Engineer: What is the target, and where does the binder sit?

Analyst: It is a DUF4286 family protein from Polaromonas. The binder, an antibody Fv, covers a helical surface and a neighboring strand, where small hydrophobic side chains lie among charged ones. All structures and outcomes here are computed predictions, not measurements.

Engineer: These are the sequences, numbered sequentially along each chain.

Target: MKDAGYFYVVKFWVAPEGKTALMKWLADGHVAEVVSQPGFLWCRQLDLRQKDDKGWEAHSMIYGIESRAAFERYSADTALAAKFVEQRKSFVQFMRIERWDAPVVAAYDRPA

Starting design: VH: EVQLVESGGGLVQPGRSLRLSCAASGFIFGLFNMHWVRQAPGKGLEWVSGIEFEYGDTDYADSVKGRFTISRDNAKNSLYLQMNSLRAEDTALYYCAKQRFPVSTRNPGLDYWGQGTLVTVSS VL: DIQMTQSPSSLSASVGDRVTITCRASQSIGSYLNWFQHKPGKAPKLLIYGADILQSGVPSRFSGSGSGTDFTLTISSLQPEDFATYYCQQSRGILLRTFGQGTKLEIK

Here is the predicted structure of the unmutated complex.
């Protein structure tokens, strides 16, 4: 697995009413499409095992990316963003999304 | 080319209402959070209000909460600010501003601004 | 509520000088700090976002640094067109923004 120089992190909360549709959308092509963007390397989907005040489940997507430039190119693609917005339109009211991006400034591996 | 053109400013008496408009072009308007920012004479920039593109959530500075209402019409590529119960301290140049990118909910700043529309609240 | 305090409030400098403006947040805002340039009669212009990322079209003499509560805007070699008022702004929340009070940069 290629080391990432940059991380894109999506945290989302989902109500029971939207969970099936959201997880299907992620699994049935959305994550694969994002990871296929130039300079994207991999994704890890996390069940955070927490709920918010409304009982909405917390989950995270962590994308490993080669560089900040690759993330900026992805984040500037408004046609792709419009496509994703349209795809989630029927269930997005049952979720909330927060996003972060950050460079990797140090990596620590198990000592040899 | 991104353009934001504010209109609807003018001279109004205290206690009256005014509605500002911002016409947007050069980008997919419905993908972006939008904001109003003002500058009173001799003062610094003050954030007034914002509207989130996907959920429609709104937020307001304490100084205007309960009196001002932000709204948008994505079919018309337009942002609005309804200003009720106007006060002398609301006198300012009002800017429309675009948030930088829709997938980052916290961190691109306000990358394009209009030239502003002047609101004067005076007896 | 997050309050933003800029220092200095005003500054006189000559063309070619290195200029430093600081901004302090009342609580941690991570890297969610933006810098704007504002000239009389013009719209504000975004210079830097994410504390240290230069906006497209902004000259490389501008740079930003900092994280948490303490942030700096630096102009490495001041040019005549750089005389303006500069604002920091926190953007930690989804919508709420807070500007600093501004720093007026004047020709000496």

Is predicted binding preserved with VH Val103→Phe?

Analyst: Yes, essentially preserved. In CDR-H3, valine rests against target Ser75. Phenylalanine also reaches target Tyr74, Ala81 and Arg99, but the wider contact brings no clear benefit. Only improvements enter the parent sequence, the best design so far, so valine stays.

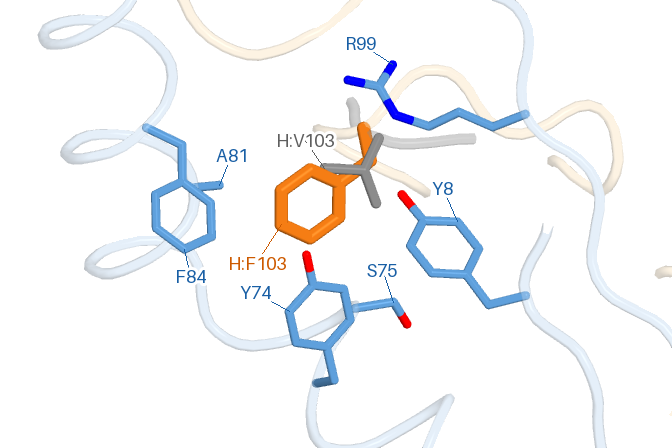
VH Val103→Phe near target Tyr74, Ser75, Ala81 and Arg99, with the old side chain gray, the new one orange and target residues blue. Each close-up shows one of several predicted models, with close polar atoms joined by dashes; the text follows the consensus of the predictions, so the two can differ.

Engineer: Does VH Val103→Leu represent an improvement?

Analyst: No; predicted binding is neither better nor worse. The longer side chain touches target Ala81 instead of Ser75, apparently an even trade.

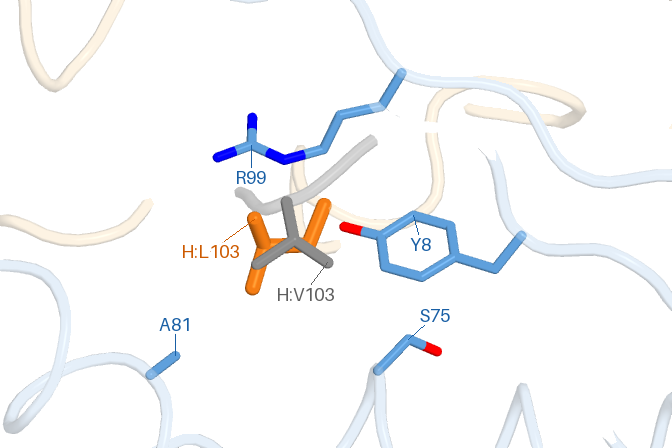
VH Val103→Leu with target Tyr8, Ser75, Ala81 and Arg99.

Engineer: Sort VH Tyr55→Arg/Thr105→Val/Arg106→Asp: stronger binder, weaker binder or no change?

Analyst: A weaker binder, as modeled. In CDR-H2, Tyr55 lies against target Val92, Met95 and Arg96 and hydrogen-bonds to the Met95 backbone. Arginine keeps most of this but loses Val92 and brings positive charge near Arg96. In CDR-H3, Val105 grazes target Arg99 as threonine does, while Asp106 gains a hydrogen bond to that residue's backbone. Losing the aromatic ring may be the cost, though the trial doesn't isolate it.

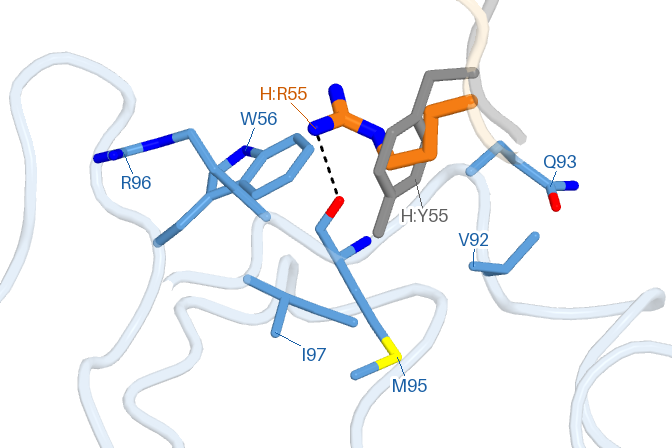
VH Tyr55→Arg with target Val92, Met95 and Arg96.

Engineer: Is binding worse or better with VL Tyr49→Arg?

Analyst: Neither; the prediction is unchanged. This framework residue exchanges a hydrogen bond to target Glu72 for a salt bridge, and VH Arg106 gains contact with target Trp100. Either polar partner seems to satisfy the glutamate.

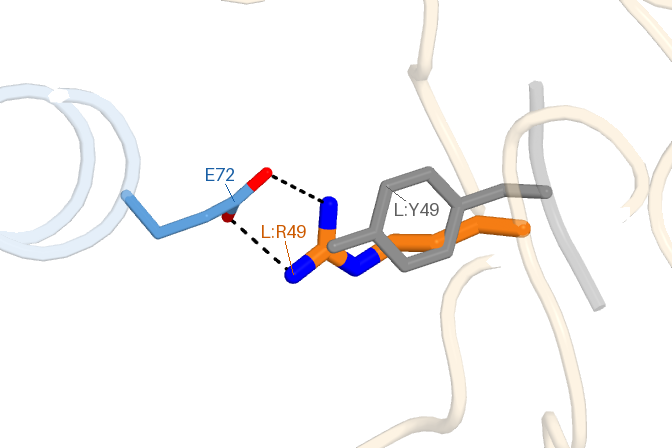
VL Tyr49→Arg with target Glu72.

Engineer: Is binding preserved with VL Gln55→Tyr/Arg92→Asn?

Analyst: Preserved and improved in the prediction, so both edits enter the parent sequence. Neither position, in CDR-L2 and CDR-L3 respectively, consistently touches the target before or after. Elsewhere, VH Pro102 gains packing against target Ala81 as VH Leu31 loses it, VH Thr105 meets target Phe71, and VL Tyr49 settles against target Glu72. The effect may be indirect, through loop positioning.

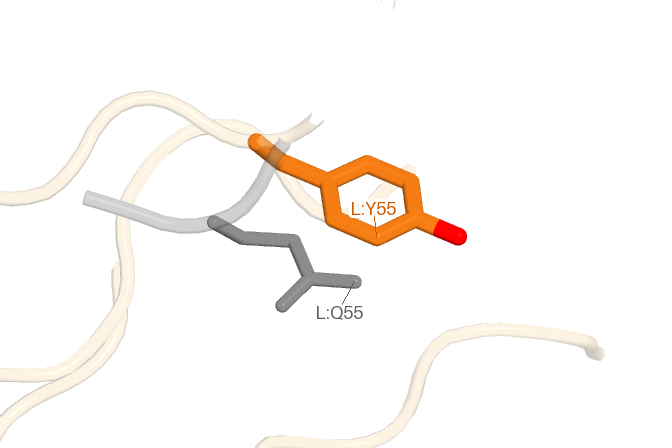
VL Gln55→Tyr, with no target residue close enough to show.

Engineer: Is VH Ser104→Met an improvement?

Analyst: No; expected binding is about the same. This CDR-H3 serine only brushes target Arg99, and methionine only brushes Phe71 and Ser75. The VH Val103 backbone gains a hydrogen bond to target Arg99 while VH Thr105 loses target Phe71, changes that may cancel.

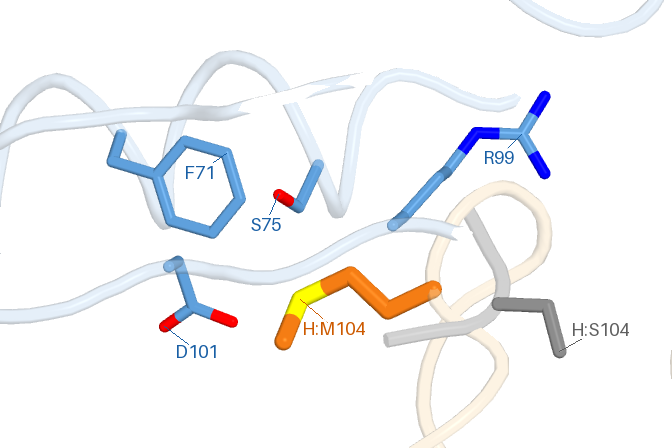
VH Ser104→Met with target Phe71, Ser75, Arg99 and Asp101.

Engineer: Where does VH Tyr55→Arg/Ser104→Arg fall: stronger, weaker or no change?

Analyst: Weaker, by prediction. VH Arg55 retains the hydrogen bond to the target Met95 backbone but none of tyrosine's packing, and VH Arg104, like serine, hardly reaches target Arg99. A salt bridge from VH Asp57 to target Arg96 disappears, while one forms from VH Arg106 to target Glu98. Both trials containing Arg55 fare worse, suggesting that the ring's packing matters, although each includes other edits.

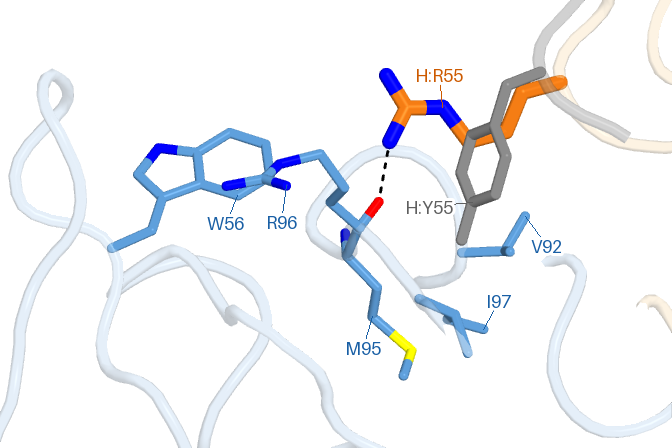
VH Tyr55→Arg with target Val92, Met95, Arg96 and Ile97.

Engineer: Is binding worse or better with VH Leu31→Phe/Thr105→Ser?

Analyst: Far worse in the prediction. In CDR-H1, leucine spans target Ala82 and Val85, whereas phenylalanine meets only Ala82. Serine lacks threonine's methyl group and gives up its packing on target Phe71 and Arg99. VH Pro102 also loses target Ala81. New contacts from VL Gly50 to target Arg68 and VL Ile53 to target Glu72 evidently don't compensate. Either edit, or both, could be responsible.

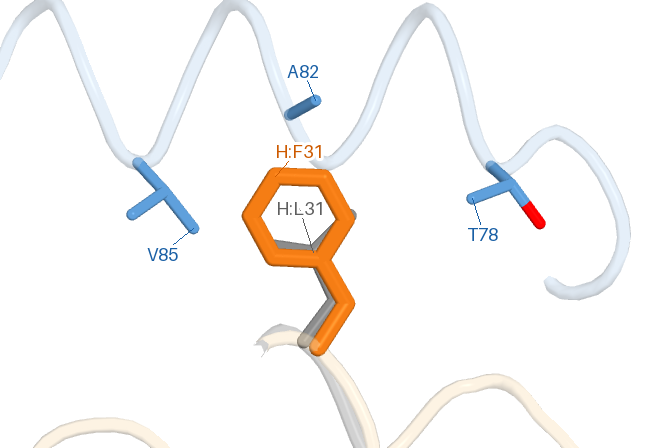
VH Leu31→Phe with target Thr78, Ala82 and Val85.

Engineer: Does VH Glu54→Thr preserve binding?

Analyst: No, predicted binding is reduced. This CDR-H2 glutamate forms a salt bridge with target Arg88 and leans on Val92. Threonine, shorter and neutral, loses the bridge and scarcely reaches Val92, while neighboring VH Phe53 loses target Val85. As a single edit, it suggests that glutamate's charge and reach help anchor the loop.

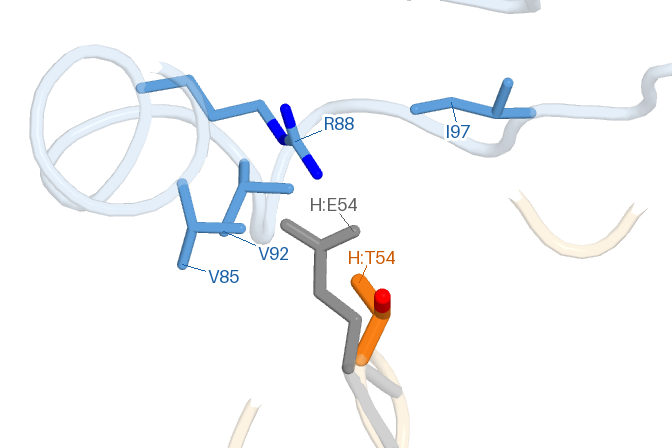
VH Glu54→Thr with target Val85, Arg88 and Val92.

Engineer: Does VH Pro108→Ala/Gly109→Pro with VL Gly93→Ser improve binding?

Analyst: Yes, a predicted improvement, and all three join the parent sequence. None of these CDR-H3 and CDR-L3 positions holds a lasting target contact before or after. However, VH Thr105 now packs against target Asp101, and VH Asn107 hydrogen-bonds to both that aspartate's side chain and its backbone. Moving a proline and replacing flexible glycines may favor a loop shape that presents those neighbors, but no single edit can take the credit.

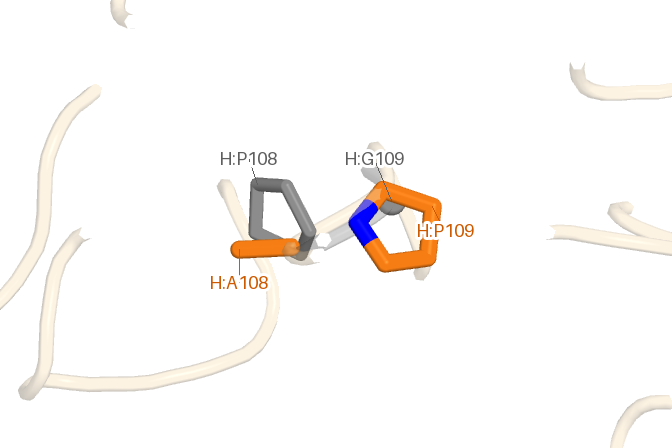
VH Pro108→Ala/Gly109→Pro, with no target residue near enough to draw.

Engineer: Sort VH Leu31→Arg/Asp57→Leu/Thr105→Val: stronger, weaker or no change?

Analyst: A much weaker binder, as computed. Arg31 keeps target Ala82 but loses Val85, putting charge by a nonpolar patch. Leu57, in CDR-H2, cannot make the salt bridge to target Arg96. Val105 still fits against target Phe71 and Arg99 but, lacking a hydroxyl, loses the hydrogen bond to Asp101, along with the packing there. VH Tyr55 also loses its hydrogen bond and its contact with target Arg96. These losses plausibly add up, despite new packing by VH Glu54 and Pro102.

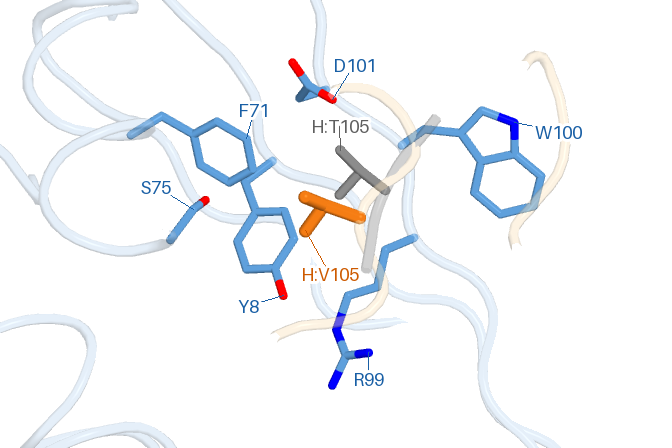
VH Thr105→Val with target Phe71, Arg99, Trp100 and Asp101.

Engineer: Is binding worse or better with VH Phe53→Ser and VL Tyr32→Leu?

Analyst: Neither; modeled binding is unchanged. Serine gives up phenylalanine's CDR-H2 contact with target Val85, and leucine loses tyrosine's faint CDR-L1 contacts with target Trp100 and Asp101. VH Arg106 picks up Trp100. Both rings seem dispensable, or their loss is offset.

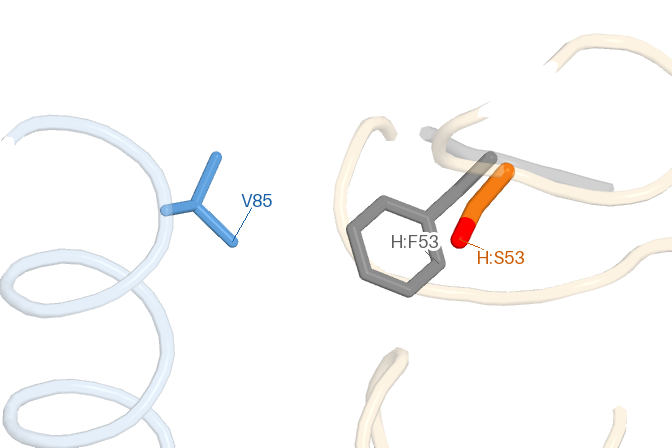
VH Phe53→Ser with target Val85.

Engineer: Is binding preserved with VH Phe101→Gly?

Analyst: Preserved and improved, by prediction, so glycine enters the parent sequence. The CDR-H3 phenylalanine lies on target Glu72, Ser75 and Ala76, while glycine only skims the latter two. Yet adjacent VH Pro102 gains target Ala76, Asp77 and Thr78. Less bulk and a freer backbone probably let the proline settle against the helical surface. The gain comes even though VH Tyr55 loses its hydrogen bond to target Met95.

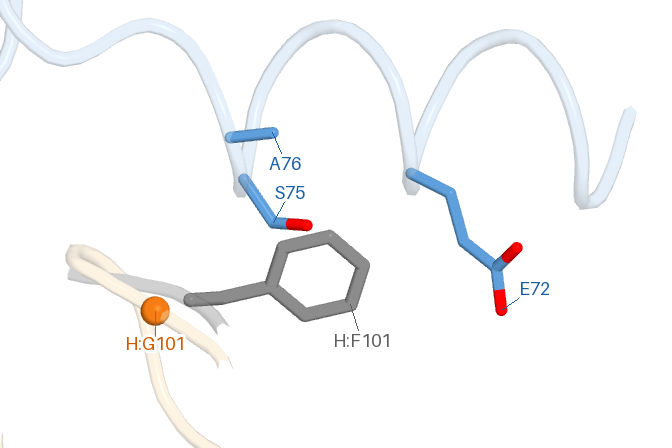
VH Phe101→Gly with target Glu72, Ser75 and Ala76.

Engineer: Does VH Gly30→Phe/Leu31→Val/Val103→Phe represent an improvement?

Analyst: No, a large predicted regression. CDR-H1 gains contact: Phe30 reaches target Ala82, Val85 and Glu86, where glycine has no stable partner, and Val31 adds Val85. But in CDR-H3, Phe103 loses valine's packing on target Tyr8 and its backbone-to-backbone hydrogen bond with Ser75, while VH Pro102 leaves target Ala76, Asp77 and Thr78. Phe103 is tolerated in the starting design, so either the altered loop has less room for it or the CDR-H1 edits may disturb the fit.

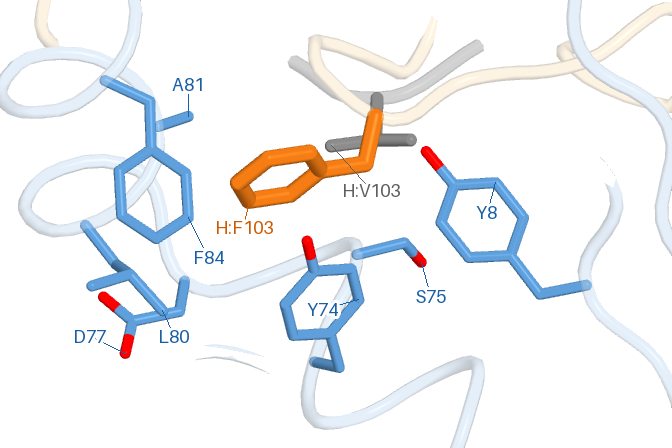
VH Val103→Phe with target Tyr8, Tyr74, Ser75 and Asp77.

Engineer: Which design is best overall?

Analyst: The one carrying VH Phe101→Gly/Pro108→Ala/Gly109→Pro and VL Gln55→Tyr/Arg92→Asn/Gly93→Ser. It is predicted to bind far better than the start, with a confidently modeled interface.

Final design: VH: EVQLVESGGGLVQPGRSLRLSCAASGFIFGLFNMHWVRQAPGKGLEWVSGIEFEYGDTDYADSVKGRFTISRDNAKNSLYLQMNSLRAEDTALYYCAKQRGPVSTRNAPLDYWGQGTLVTVSS VL: DIQMTQSPSSLSASVGDRVTITCRASQSIGSYLNWFQHKPGKAPKLLIYGADILYSGVPSRFSGSGSGTDFTLTISSLQPEDFATYYCQQSNSILLRTFGQGTKLEIK

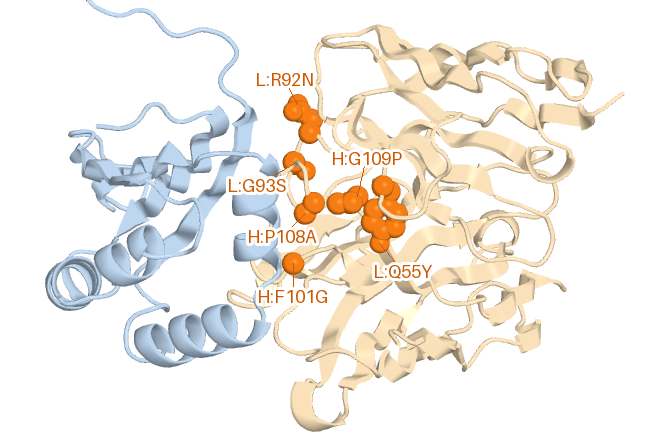
The final complex, with the target pale blue, the binder pale orange and side chains that differ from the start as orange spheres.

Engineer: What does this target want from a binder?

Analyst: The predictions favor a close-fitting CDR-H3 with compact residues: VH Gly101, Pro102 against target Ala76 to Thr78, and Val103 against target Tyr8, Tyr74 and Ser75. VH Thr105 offers both packing for target Phe71 and a hydroxyl for target Asp101, which VH Asn107 also engages. The improvements appear to come from positioning such residues through edits elsewhere.

Around that loop, they favor acidic VH Glu54 and Asp57 opposite target Arg88 and Arg96, aromatic VH Tyr55 over target Val92 and Met95, and aliphatic VH Leu31 by target Ala82. VH Arg100 and VL Tyr49 supply polar partners for target Glu72.

They disfavor giving up the glutamate at VH 54. On the less certain evidence of combined edits, they also argue against arginine at VH 55, added bulk or charge around VH 30 and 31, and removing either the methyl or the hydroxyl of VH Thr105.